Biochemist: The target is small ribosomal subunit protein bS6 from Actinomycetota.

Target sequence: MRNYELVVIFDPTLEEEALEKELSKITSLIEKEKCIVSNVDKWGIRRLAYPIKKQESGYYVVIYFEGNKDIISELDRINKINDKILRHLIVKSDES

Starting nanobody, numbered sequentially along the chain: QVQLVESGGGSVQAGGSLRLSCAASGYTSSIRTFGWFRQAPGKEREGVAALWPLLDLPYYADSVKGRFTVSLDNAKNTVYLQMNSLKPEDTALYYCAASRRFYTIERMLSGIGYWGQGTQVTVSA

The predicted pose of the binder on its target:
Amino acid sequence: MRNYELVVIFDPTLEEEALEKELSKITSLIEKEKCIVSNVDKWGIRRLAYPIKKQESGYYVVIYFEGNKDIISELDRINKINDKILRHLIVKSDES
Amino acid sequence: QVQLVESGGGSVQAGGSLRLSCAASGYTSSIRTFGWFRQAPGKEREGVAALWPLLDLPYYADSVKGRFTVSLDNAKNTVYLQMNSLKPEDTALYYCAASRRFYTIERMLSGIGYWGQGTQVTVSA
């Protein structure tokens, strides 16, 4: 398993309960696949570099996890089709 | 390892401009967060600006918004801080910082990262 960081930018109009539900879907999927969520860092509302789906801001969350290629592919797939997610990015964490 | 070297500090009168440079060397391709910080005498170190290259996103503290601009030259592995309309309150030792993690500027202060030695900026009335 490798260390990864997932940046997820949610629709900024989501209420707290809806945000927690969407976030829980992601973390539960990681754990269901026997991977490990190390930390969830909520950055909050920030400006976007450019408008996405007519939003000029988004709710940023960074999820630190240990995973494998299979969970990366599945996260990429489900986050692409989720209409509450404006953008996401998964990068490998360097061991340093 | 990553090494950071700041330059471009100096003395200037209020209303003037300076451009700080932070040259990064070593294994720099995995840097997720760059930050500029400053520390005035008798004060705690505070975040000034940040840049996340993969997000194409800058951040500025309220006290410098509209006056300072952070940028990255990938070819030179150099982060810049353009400081315009300088005020005496901007007088401080300025530090460049980098991390391999996606950090807010606040998290950079306590997180895992690399720090330069600092460059002095002095703004006289």

Structural biologist: Every structure and every effect on binding here comes from computation, not from experiment.

Biochemist: With Y27T/D56S, does the binder become less sticky toward the target?

Structural biologist: No, it's predicted to be about equally sticky. Binder Tyr27 in CDR1 only brushes target Asp94, and threonine makes no lasting contact. In CDR2, aspartate and serine alike just graze target Ala49. The starting design remains the reference, our best so far.

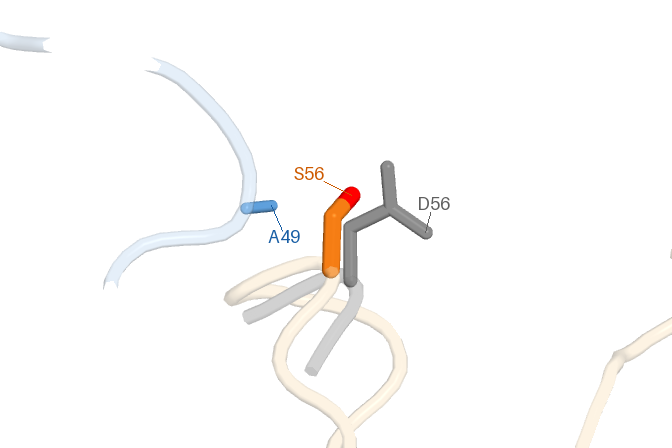
D56S beside target Ala49, with the old side chain gray, the new one orange and the target blue. These views use one predicted model apiece and draw its polar contacts as dashes; the discussion ignores those that don't recur across predictions.

Biochemist: Assume R100H/F102N is introduced. Is binding predicted to drop?

Structural biologist: Yes, so the reference stays. In CDR3, the binder's Arg100 forms a salt bridge with target Asp94, which histidine loses. Phe102 nestles against target Glu5, Val7, Trp43, Val62 and Val91. Asparagine keeps the backbone hydrogen bonds to target Glu5 and Tyr64 and adds another to Glu5, but of that packing only Trp43 remains. Uncovering the valines probably hurts, though either edit could contribute.

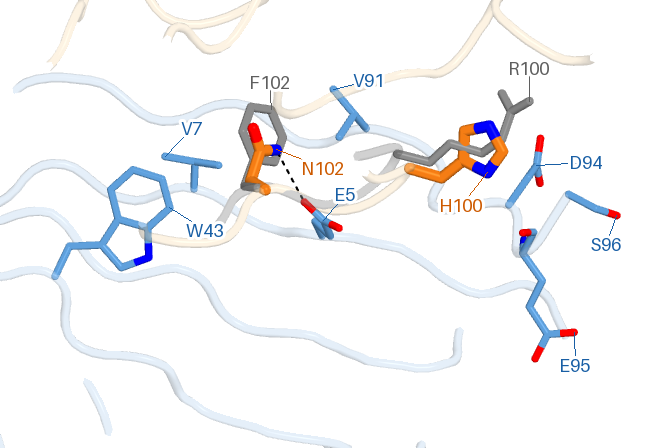
R100H/F102N with target Glu5, Val7, Trp43, Val91 and Asp94.

Biochemist: What is the expected effect of R101I/Y114H?

Structural biologist: Essentially none, and neither is kept. The binder's Ile101 rests against target Tyr64 as arginine does, and also meets Glu95, so the positive charge seems dispensable. Binder position 114, also in CDR3, goes from no stable contact to skimming target Ser96.

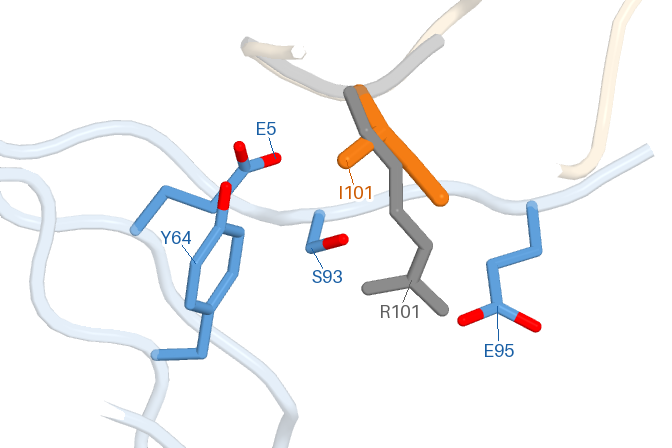
R101I among target Glu5, Tyr64, Ser93 and Glu95.

Biochemist: I'm thinking about R32M/W52M. Worth it?

Structural biologist: Probably not; binding is predicted to fall sharply, and we keep the reference. There, binder Arg32 in CDR1 lies against target Val91 and hydrogen-bonds to the Lys92 backbone, while Trp52 in CDR2 meets target Trp43. Methionine offers neither arginine's hydrogen-bond donors nor a broad ring. The variant can't be placed reliably, so I can't separate those losses.

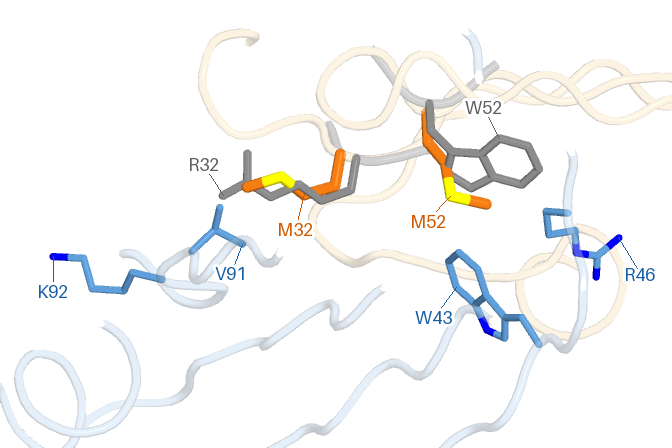
R32M/W52M with target Trp43, Arg46, Val91 and Lys92.

Biochemist: If the binder carries S30T/L55E, does binding get stronger?

Structural biologist: No, it's predicted to weaken greatly, with no dependable binding mode, so both are dropped. The binder's Ser30 in CDR1 hydrogen-bonds to target Asp94, and threonine retains a hydroxyl. I suspect the CDR2 edit more: it puts a charge where Leu55 touches the target's hydrophobic Trp43.

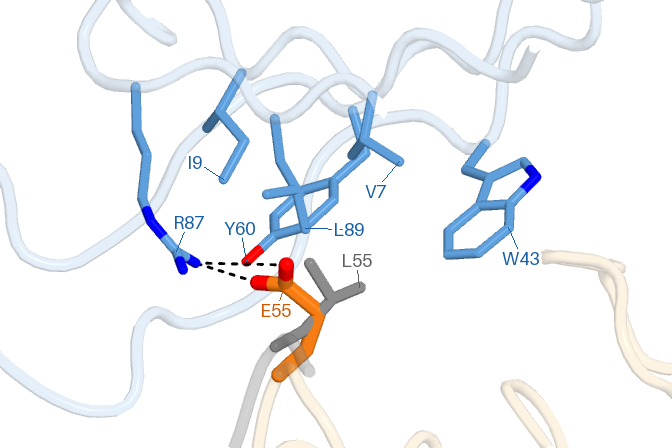
L55E near target Val7, Ile9, Trp43, Tyr60 and Leu89.

Biochemist: Does L55D/R100K make the binder less sticky?

Structural biologist: Yes, far less in the prediction, which again finds no trustworthy complex. The reference stands. Lysine preserves the charge that binder Arg100 offers target Asp94, whereas aspartate replaces Leu55's greasy contact with target Trp43 by a carboxylate that is costly to bury. That seems the likelier problem.

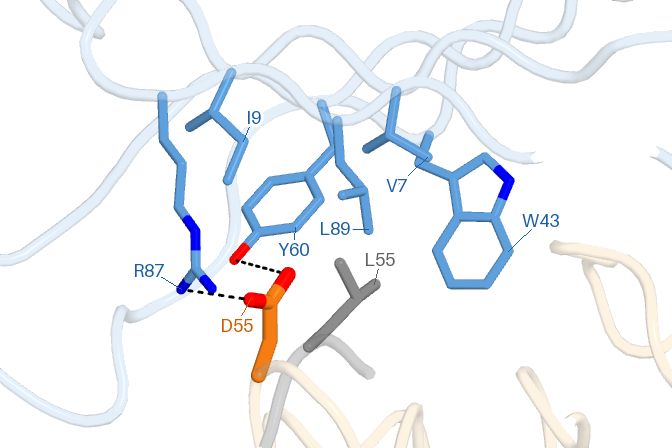
L55D near target Val7, Trp43, Tyr60, Arg87 and Leu89.

Biochemist: Suppose R100P/Y103L goes in. Is binding predicted to drop?

Structural biologist: No, it's predicted to rise, and this becomes the reference. The contacts don't readily explain it. Binder Pro100 gives up the salt bridge to target Asp94, Ser30 loses its hydrogen bond there, and Arg101 leaves target Tyr64. Leu103, like tyrosine, only grazes target Trp43 and Tyr64. Binder Tyr27 does gain contact with target Ser96, and Leu55 with Val7. Proline may stiffen CDR3 helpfully, but neither edit is isolated.

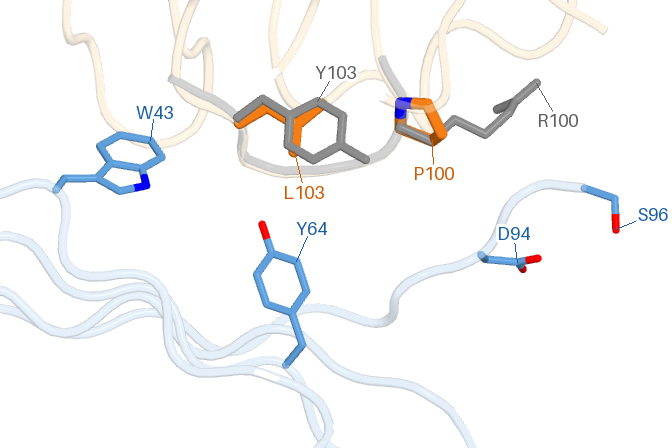
R100P/Y103L with target Trp43, Tyr64, Asp94 and Ser96.

Biochemist: What should I expect from F34Y/R101H?

Structural biologist: It's expected to enhance binding, and both edits join the reference. Binder Arg101 by now leans on target Glu5 and forms a salt bridge with Glu95. Histidine gives up that bridge but both touches and hydrogen-bonds to Glu5, a strand residue that may be a steadier partner. Binder Tyr27 slips off target Ser96. Position 34 in CDR1 has no lasting target contact either way, though it could help indirectly.

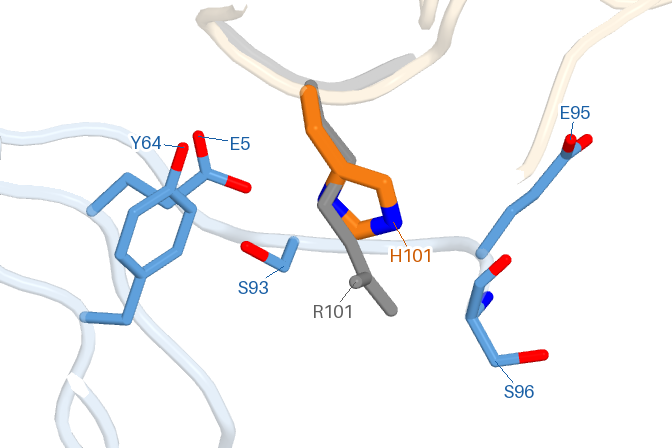
R101H among target Glu5, Tyr64, Glu95 and Ser96.

Biochemist: Is L57I/Y59K worth making?

Structural biologist: Not for binding; no real change is expected, so we leave it. In CDR2, the binder's Ile57 keeps leucine's contact with target Tyr60 and adds Ala49. Lys59 brings a positive charge close to target Arg46, which tyrosine merely brushes. Extra packing and repulsion may cancel out.

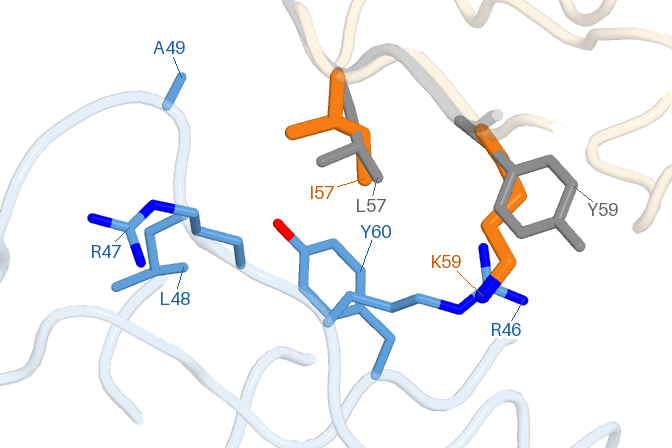
L57I/Y59K with target Arg46, Ala49 and Tyr60.

Biochemist: Would L55D/Y114H strengthen binding?

Structural biologist: No, the prediction is much weaker binding and no credible placement, so the reference holds. Binder Tyr114 has no stable target contact, and histidine there was tolerated alongside R101I. That points to the aspartate, which replaces binder Leu55 against the target's nonpolar Val7.

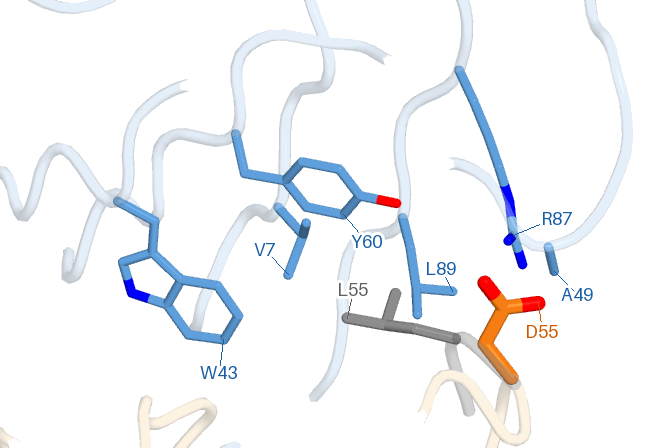
L55D laid onto the reference's pose, near target Val7, Trp43, Tyr60 and Leu89.

Biochemist: With R32L/P100R, is the binder less sticky?

Structural biologist: No, it's modelled as about equally sticky, and the reference is unchanged. Binder Leu32 loses arginine's hydrogen bond to the target's Lys92 backbone and only skims Val91. The restored Arg100 brushes target Asp94 and its neighbors without re-forming the salt bridge. Unless the edits offset each other, neither Arg32 nor Pro100 is essential here.

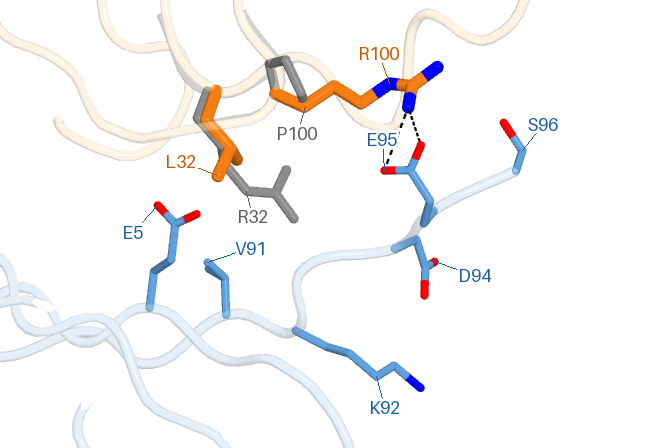
R32L/P100R with target Glu5, Val91, Lys92 and Asp94.

Biochemist: Assume H101K alone. Is binding predicted to drop?

Structural biologist: Yes, it's predicted to drop, so histidine stays. The binder's Lys101 settles against target Tyr64, losing both the hydrogen bond and the packing with Glu5. A positive charge near acidic residues evidently isn't enough; the compact histidine ring probably positions its donor better.

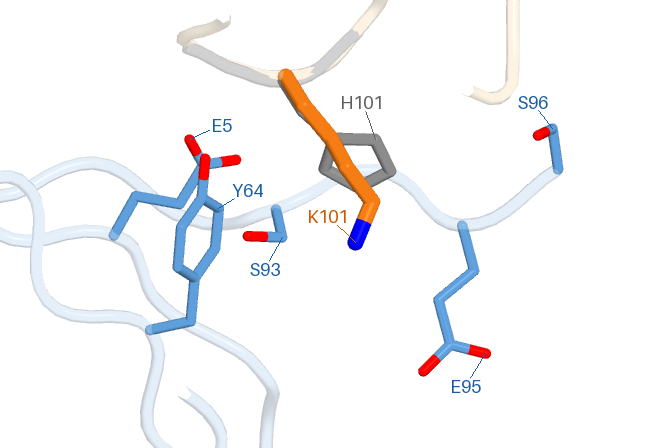
H101K among target Glu5, Tyr64, Ser93 and Glu95.

Biochemist: What is the expected effect of L57Y/Y114L?

Structural biologist: It's expected to diminish binding, and isn't adopted. Binder Tyr57 meets target Arg47 instead of Tyr60. Nearby, binder Leu54 loses its backbone hydrogen bond to target Arg87 and its contact with Leu89, while Leu55 trades Val7 for Trp43. The bulky ring may be displacing CDR2. Position 114 has no steady hold on the target before or after.

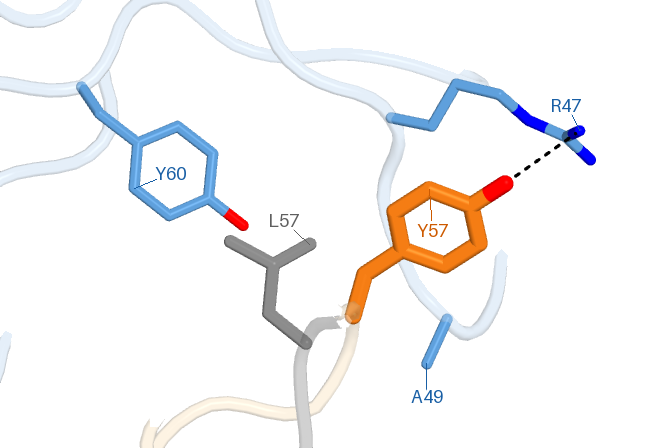
L57Y with target Arg47, Ala49 and Tyr60.

Biochemist: How about W52Y? Worth it?

Structural biologist: Not for binding; it's predicted to stay level, so the reference keeps tryptophan. The binder's Tyr52 still rests on target Trp43, and Tyr59 gains contact with target Arg46. A smaller aromatic ring appears to do the same job.

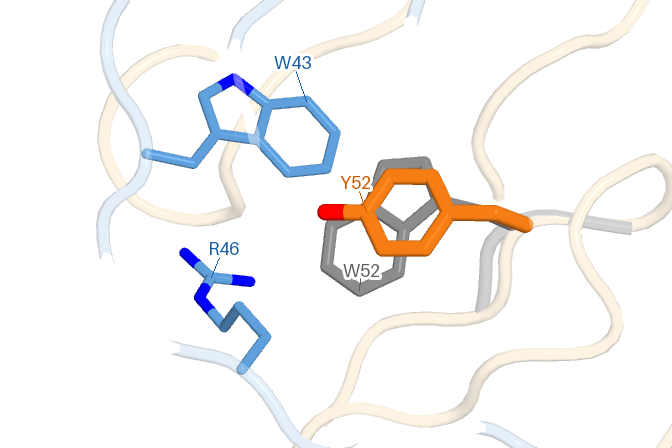
W52Y beside target Trp43 and Arg46.

Biochemist: If the binder carries H101D/R107S, does it bind more strongly?

Structural biologist: No, it's computed to bind far more weakly, and both are discarded. Binder Asp101 loses the hydrogen bond to target Glu5, which probably repels it. Ser107 in CDR3 loses arginine's salt bridge to target Asp41. Binder Phe102's backbone bond to Glu5 and Arg32's contact with target Val91 also go. Both edits remove a partner for a target acid, so I can't blame just one.

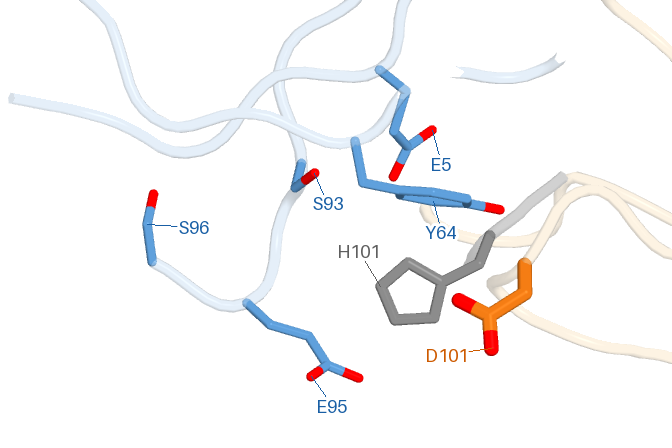
H101D among target Glu5, Tyr64, Glu95 and Ser96.

Biochemist: Does L55R/F102L leave the binder less sticky?

Structural biologist: Yes, much less by prediction, with no reliable complex, so we keep the reference. Arginine puts a charge where binder Leu55 meets target Val7, this time a positive one. Leucine is hydrophobic but may not cover the patch that binder Phe102 spans, from target Trp43 to Val91. Either could be responsible.

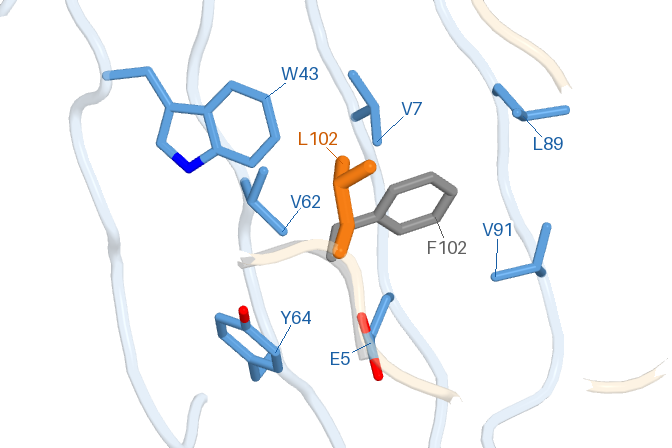
F102L laid onto the reference's pose, with target Val7, Trp43, Val62 and Val91.

Biochemist: Assume P58T is introduced. Is binding predicted to drop?

Structural biologist: No, it's predicted to rise, making this the new reference. Neither proline nor threonine at this CDR2 position makes a lasting target contact, but the binder's Leu55 and Leu57 both gain contact with target Trp43. Removing proline's backbone constraint may let the loop settle closer.

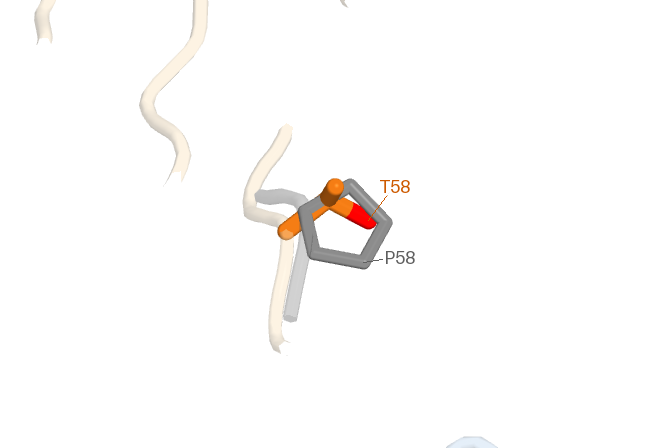
P58T, with no target residue near enough to be drawn.

Biochemist: What effect is expected from R107H?

Structural biologist: No appreciable effect, so arginine stays. Binder Arg107 lies against target Asp41 and forms a salt bridge, while histidine makes a hydrogen bond to it instead. Either kind of polar partner seems to serve.

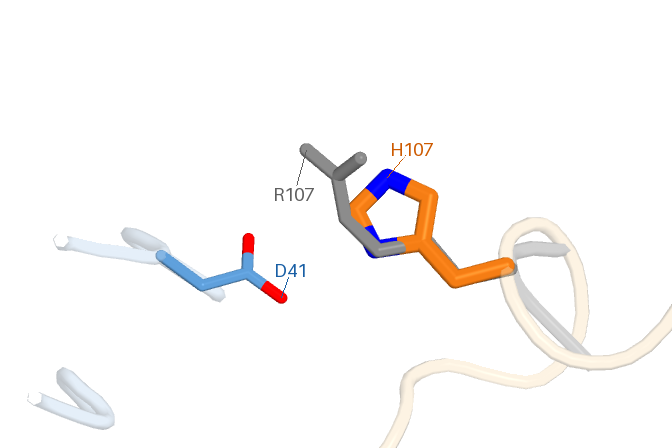
R107H beside target Asp41.

Biochemist: I'm considering F102Y. Worth it?

Structural biologist: Probably not; binding is predicted to fall, so phenylalanine stays. The binder's Tyr102 keeps the same backbone hydrogen bonds and the same packing partners on the target, so the contacts don't explain the loss. Perhaps the added hydroxyl is poorly accommodated among the valines.

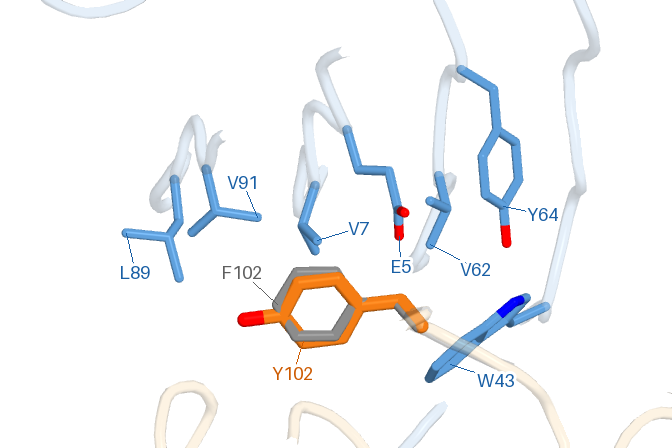
F102Y with target Glu5, Val7, Trp43, Val62, Tyr64 and Val91.

Biochemist: Which design is best overall?

Structural biologist: The one carrying F34Y/P58T/R100P/R101H/Y103L. It's predicted to bind far better than the start, with a confidently modelled interface.

Its sequence: QVQLVESGGGSVQAGGSLRLSCAASGYTSSIRTYGWFRQAPGKEREGVAALWPLLDLTYYADSVKGRFTVSLDNAKNTVYLQMNSLKPEDTALYYCAASPHFLTIERMLSGIGYWGQGTQVTVSA

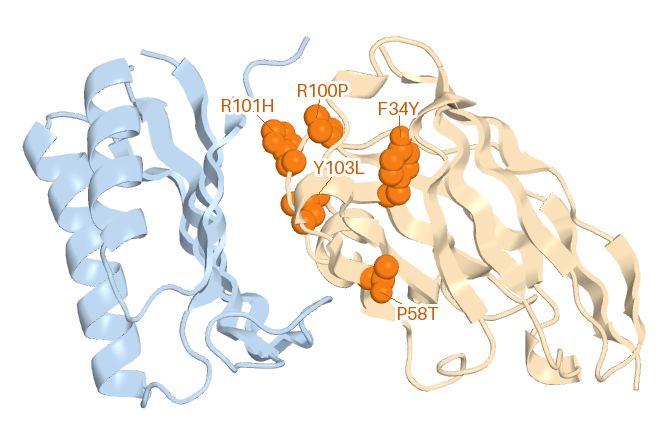
The final complex, with the target pale blue, the binder pale orange and side chains that differ from the start as orange spheres.

Biochemist: So what does this target want from a binder?

Structural biologist: The predictions favor hydrophobic cover for the strands bearing target Val7, Trp43, Val62 and Val91. Binder Phe102 is central, with its backbone bonded to target Glu5 and Tyr64. Around it, they favor an aromatic ring at binder position 52, leucines at 54 and 55, and leucine or isoleucine at 57. Together with binder Thr104, these cover target Val7, Trp43, Tyr60 and Leu89.

At the edges, they favor hydrogen-bond donors for the target's acids: histidine at binder position 101 for Glu5, and arginine or histidine at 107 for Asp41. In the final model, binder Tyr27 also bonds to target Glu95, Arg32 to the Lys92 backbone and Asp56 to Arg87, though replacing each was tolerated in an earlier design. Threonine is preferred to proline at binder position 58, probably for the loop's shape.

They argue against a charge of either sign at binder position 55, a bulky ring at 57 and an acid at 101, although each of those came with a second edit. Single edits also disfavor lysine at 101 and even one extra hydroxyl on Phe102.